A lysine on the surface of the target, a pyridoxamine 5'-phosphate oxidase N-terminal domain-containing protein, formed salt bridges with two aspartates of the starting binder at once. From there, the 65-residue minibinder laid its second helix across a patch of valines and aromatic rings.

Target sequence: MNYEEALPFLRKNHKGVVSTTRPDGSTHSSIVVCGIYREKPTFVSVYPKSQKIENLRRNPNCTLVSVTGDWRNYAVVEGTVLMTDYDSFDNESMRIKLREAYMSCSDTPHPNWEEYDKAMVQQKAVIVSIDPRRVYGLLR

Starting binder: SEEELADLLYKIEENLPDSYKEFFLMFFYDIKDTEDEEESSMSHVYKQMSKFFDFEKLLKEIKNQ

Every structure and outcome here came from computer prediction, and none was measured in the lab. Each trial mutated the best binder so far, the incumbent. Residues belong to the binder unless marked as the target's.

Trial 1 was Y20W+K51Q. Y20, on helix 2, rested on target P111 and hydrogen-bonded to target E115, while K51, on helix 3, grazed target Q122. The pair scored level with the incumbent. Tryptophan gave up the hydrogen bond but reached target H110, and the glutamine bonded to target Q122, so gains and losses may have cancelled. Neither was kept.

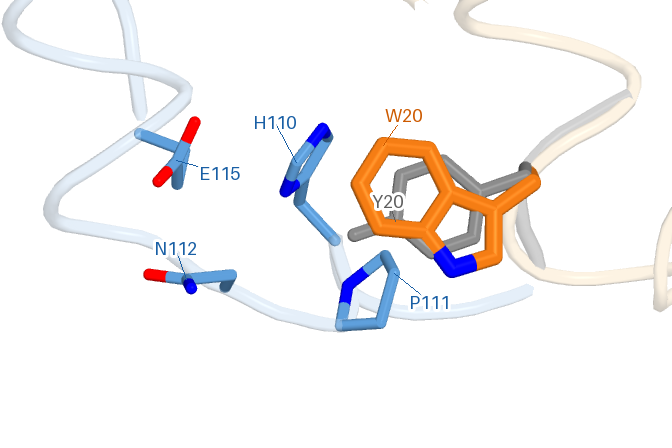
Y20W beside target H110, P111 and E115, with the old side chain gray, the new one orange and target residues blue. Dashes in these pictures mark polar contacts in a single prediction; the text counts only contacts that most of the models share.

Trial 2 tried E14D+H44N. E14, on helix 1, had no lasting contact with the target, and H44, on helix 3, only brushed target Y47. Predicted binding hardly moved, and the incumbent stayed. Both replacements remained just as peripheral, which probably explains the indifference.

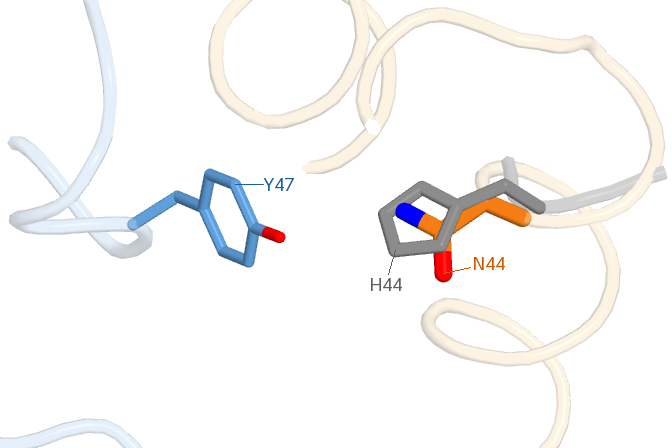
H44N next to target Y47.

In trial 3, D30E+E39V changed two acids. D30, on helix 2, hydrogen-bonded to target S45 and the backbone of target V46 and Y47, and paired with the lysine, target K52. Loop residue E39 paired with target K49. The change was expected to hurt and was dropped. E30 kept the salt bridge but lost both backbone bonds, suggesting that one extra carbon misplaced the carboxylate. V39's loss of a salt bridge may also have contributed.

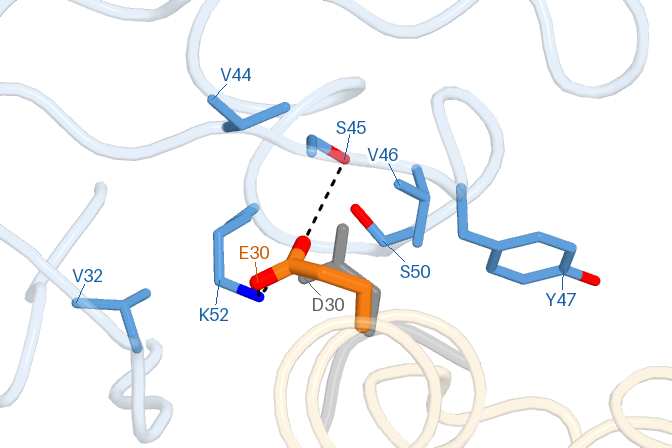
D30E among target S45, V46, Y47 and K52.

Trial 4 combined Y20K+F27L+I31F+F52T. Along helix 2, Y20 met target P111 and E115, F27 covered target V46 and M120, and I31 touched target Y47. On helix 3, F52 lay against target A119, Q122 and Q123. This design scored below the incumbent. K20 gained a salt bridge to target E115 and F31 reached target Q123, but L27 held only target V46, and T52 only target A119. Losing two large rings plausibly outweighed the gains.

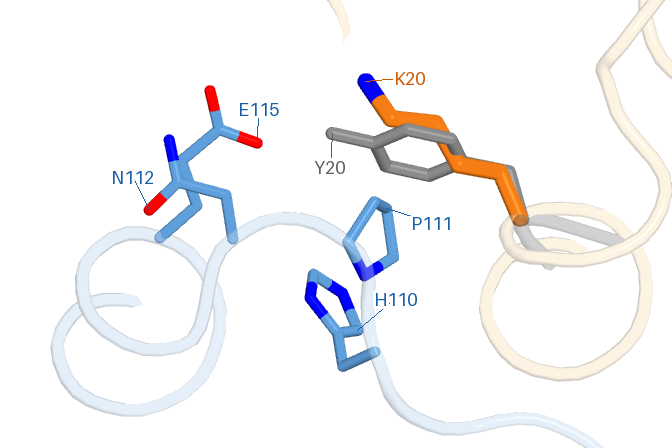
Y20K near target P111 and E115.

Trial 5 made L25I+E35L. L25, on helix 2, skimmed target V33, while loop residue E35 paired with target R22, hydrogen-bonded to target H28 and touched target Q51. The mutations were expected neither to help nor to hurt, and were left behind. I25 settled on target V33, and L35 lay against the same three neighbours as the glutamate. Nonpolar contact may have made up for the missing polar bonds.

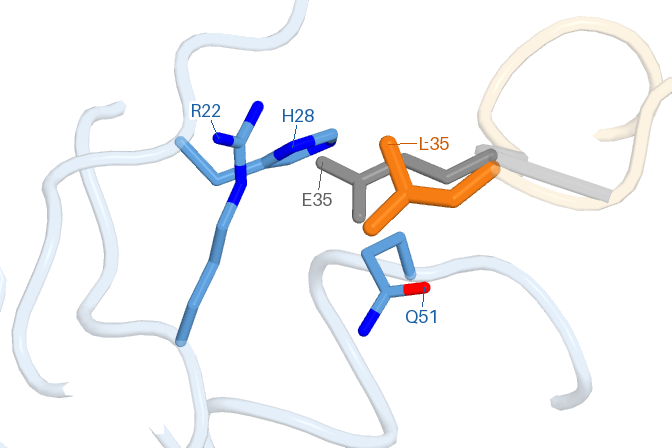
E35L with target R22, H28 and Q51.

Trial 6 was F23Y+T34S. F23, on helix 2, nestled among target Y102, H110 and Y116, and T34, in the loop, made glancing contact with target Q51. Predicted to bind more tightly, this became the incumbent. Both new residues kept the old partners, so their own contacts do not explain the gain. Elsewhere, D33 came to rest on target Q51, and E39 hydrogen-bonded to target Y47.

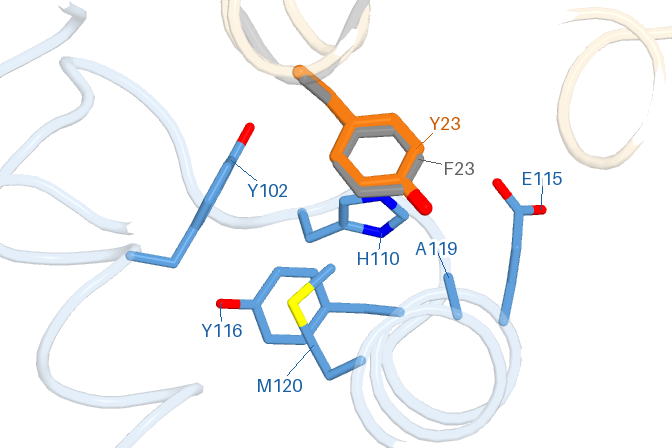
F23Y among target Y102, H110 and Y116.

Trial 7 altered helix 2 with Y20W+Y23W+M26F+Y29G. Y20 touched target P111 and E115, Y23 sat in its aromatic cluster, M26 met target V44, V46 and Y102, and Y29 leaned on target I31. The result scored far below the incumbent. The binder shifted, with W23 and F26 moving toward target V33, G29 making no stable contact, and E22 losing its bonds to target S106 and D107. Larger rings may have crowded the interface just as glycine removed a support and loosened the helix.

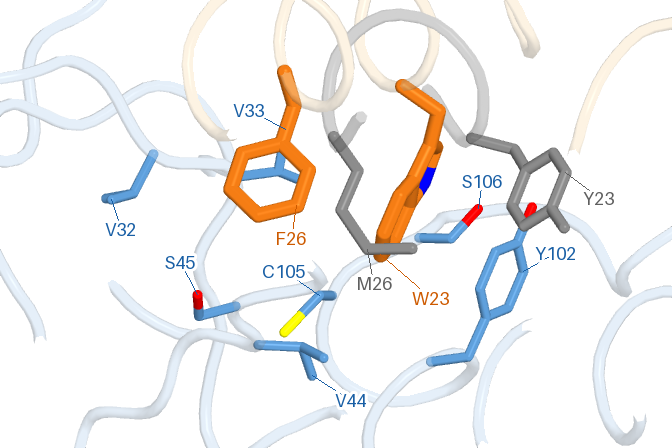
M26F and Y23W near target V32, V33, V44, Y102, C105 and S106.

Trial 8, Y20E+F27V, replaced the tyrosine bonded to target E115 and the phenylalanine spanning target V46 and M120. The variant was predicted to bind more weakly. E20 retained only target P111, and V27 only target V46. Likely costs included putting an acid near target E115 and trading a broad ring for valine, which is small and sits poorly in helices.

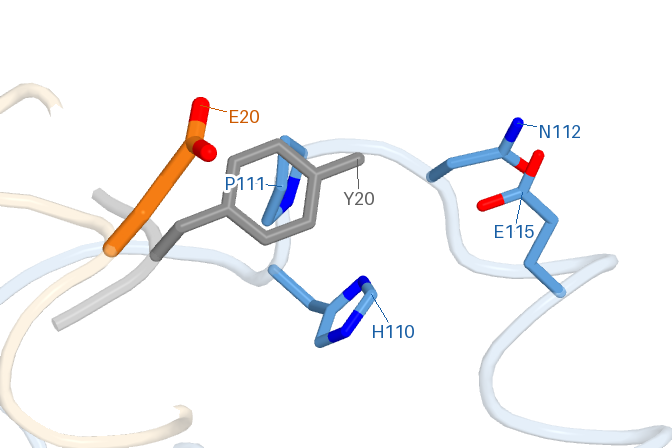
Y20E beside target P111 and E115.

Trial 9 introduced E22P+Q48E. E22, early in helix 2, hydrogen-bonded to target S106 and the backbone of target D107, close to that aspartate's negative charge. Q48, on helix 3, grazed target Y47. The pair scored above the incumbent and replaced it. P22 fitted against target Y102 and S106, while E48 remained marginal. Relief of charge repulsion is a plausible reason, and proline is often tolerated in a helix's first turn, though neither mutation was tested alone.

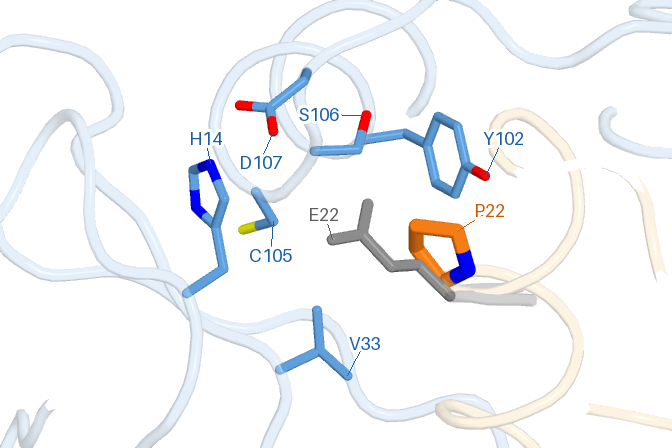
E22P with target Y102, S106 and D107.

In trial 10 came Y10F+E13Y+E14D+Y20R. The three helix 1 residues made no persistent contact with the target, whereas Y20 touched target H110 and P111 and hydrogen-bonded to target E115. The set was expected to help, and all four were carried forward. R20 stayed on target P111 and formed a salt bridge with target E115, while the helix 1 replacements remained off the interface. Charge pairing may have contributed, but the same bridge from K20 had not rescued trial 4.

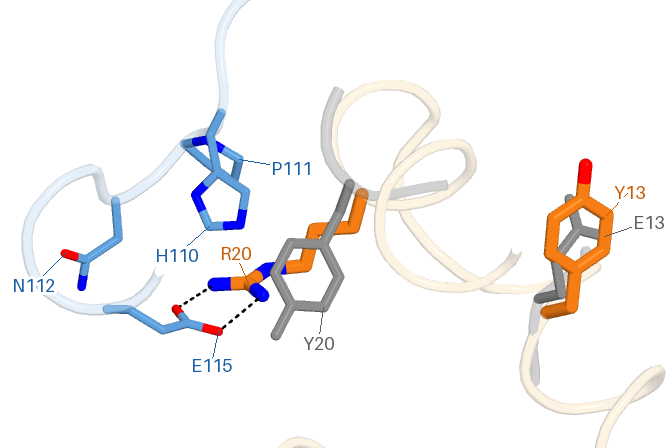
Y20R and E13Y, shown with target H110, P111 and E115.

Trial 11 tested F27R+D30T. F27 now rested only on target V46, and D30 still linked target S45, V46, Y47 and K52. Predicted binding was far weaker. R27 found a backbone hydrogen bond at target V46, but T30 merely touched target Y47, with all the aspartate's polar bonds gone. Dismantling that network while placing a charge on a greasy patch was probably costly.

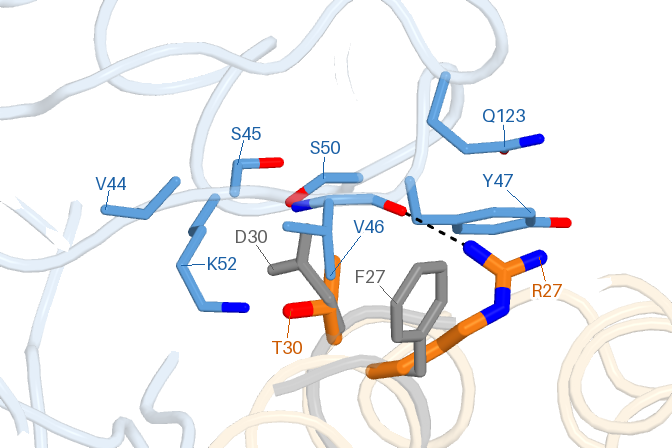
D30T and F27R around target S45, V46, Y47 and K52.

Trial 12, F27M+Y29R, exchanged the rings lying on target V46 and I31, respectively. It was expected to hurt badly. M27 still reached target V46, but R29 found no regular partner, and the binder moved, pulling R20 off target P111 and E115. The rings may have helped hold helix 2 in register.

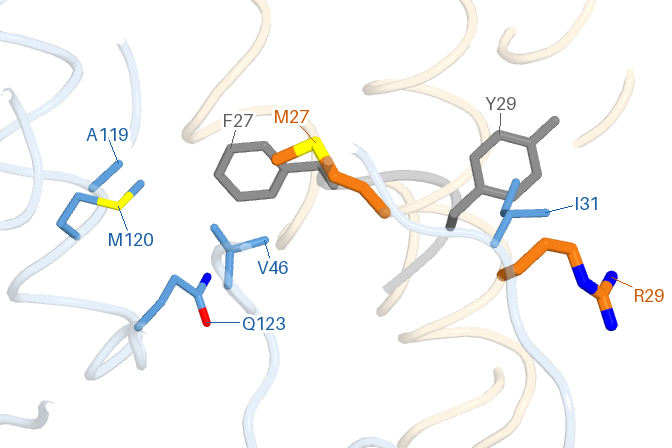
F27M and Y29R near target I31, V46 and M120.

Trial 13 brought together F27V+E35Q+F52H+K63E. F27 touched target V46, E35 engaged target R22, H28 and Q51, and F52 covered target A119, Q122 and Q123. K63, on helix 4, lay off the interface. The combination scored below the incumbent. Q35 hydrogen-bonded to target R22 and Q51 but lacked the salt bridge, H52 left its helical patch to join V27 on target V46, and E63 stayed clear. Since E35L had been tolerated, the lost phenylalanines seem the likelier cause.

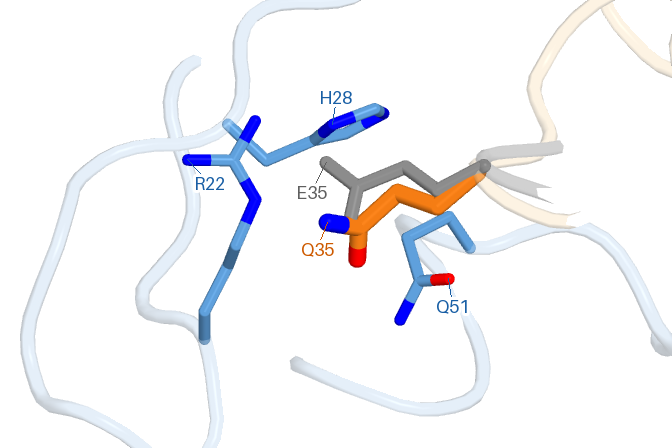
E35Q beside target R22, H28 and Q51.

With F27V+Y29M, trial 14 revisited the rings on target V46 and I31. The design was predicted to bind far more weakly. Each replacement kept its partner, yet P22 lost target S106 and M26 lost target V46. The drop exceeded those of the other F27V designs, hinting that a flexible chain could not stand in for Y29's flat ring.

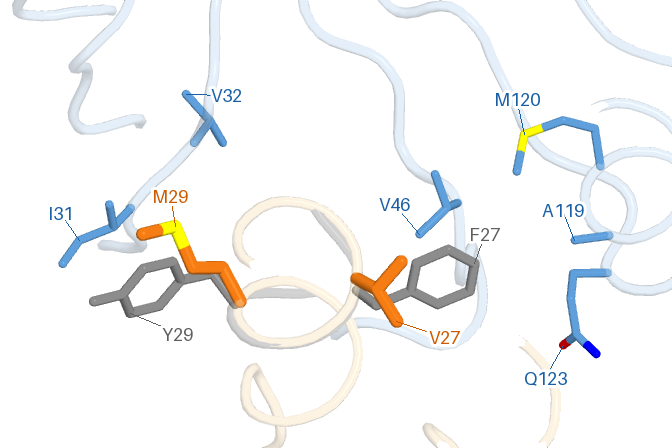
F27V and Y29M with target I31, V32 and V46.

Trial 15 was M26L+F27H. M26 stretched across target V33, V44, V46 and Y102, with F27 alongside on target V46. This scored far below the incumbent. L26 reached only target V44 and V46, while H27 stayed on target V46. Branched leucine probably fitted less well than slender methionine, and histidine offered a more polar face to a nonpolar neighbour.

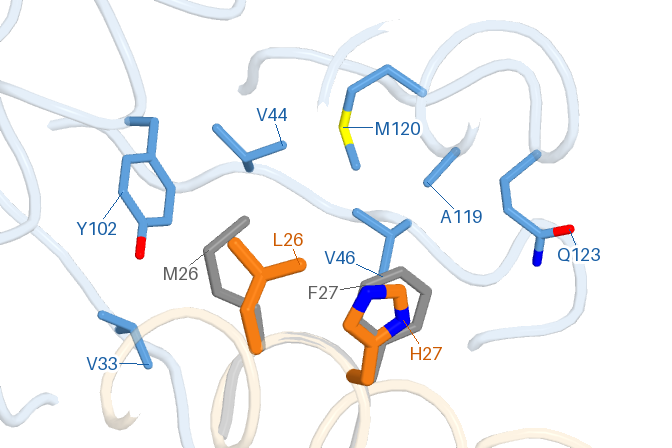
M26L and F27H among target V33, V44, V46 and Y102.

Trial 16 made I31F+D33E. I31 lay on target Y47, and loop residue D33 hydrogen-bonded to target H28 and the backbone of target Q51 and K52, also pairing with that lysine's charge. The pair was expected to hurt and was discarded. F31 kept its partner and E33 its salt bridge, but E35 lost its hold on target R22 and its bond to target H28. The longer acid may have displaced the loop, although I31F could share the blame.

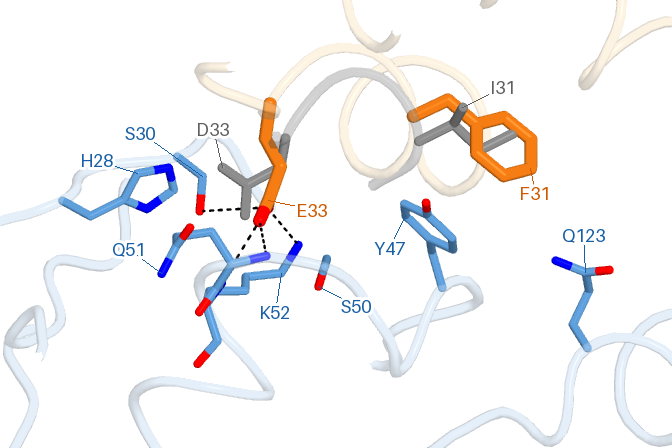
D33E and I31F near target H28, Y47, Q51 and K52.

The best design was therefore the one from trial 10, carrying Y10F+E13Y+E14D+Y20R+E22P+F23Y+T34S+Q48E. It scored far above the starting binder, and its interface was predicted with confidence.

Final binder: SEEELADLLFKIYDNLPDSRKPYFLMFFYDIKDSEDEEESSMSHVYKEMSKFFDFEKLLKEIKNQ

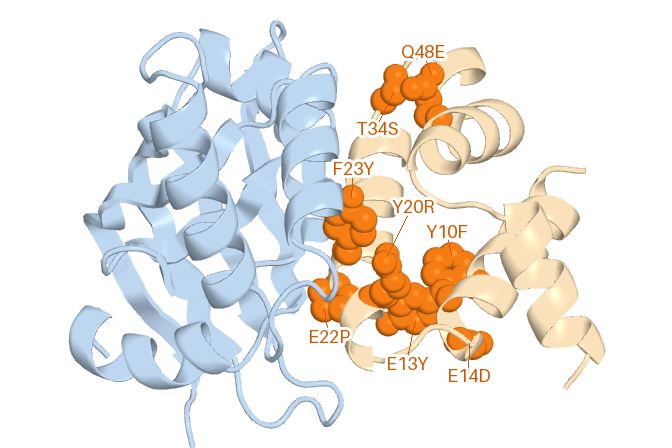
The whole final complex, with the target pale blue, the binder pale orange and side chains that differ from the start as orange spheres.

Because mutations always came in groups, the preferences at single positions are inferences. The predictions favored a helix 2 with a well-fitted hydrophobic face: Y23 among target Y102, H110 and Y116, flexible M26 over the valines, F27 on target V46, Y29 on target I31, and compact I31 on target Y47. F52 extended that face from helix 3. Beside it, they favored short acids at positions 30 and 33, where aspartate could reach both target K52 and the nearby backbone.

At the other end of helix 2, the favored designs placed arginine at position 20 opposite target E115, and uncharged proline at 22 near target D107. Positions 25, 35, 44 and 51 looked more forgiving. The changes to avoid, by these predictions, were lengthening either aspartate, removing D30's charge, putting an acid at 20, enlarging 23 and 26 together, and replacing M26, F27, Y29 or F52 with side chains that cover less of the target's nonpolar surface.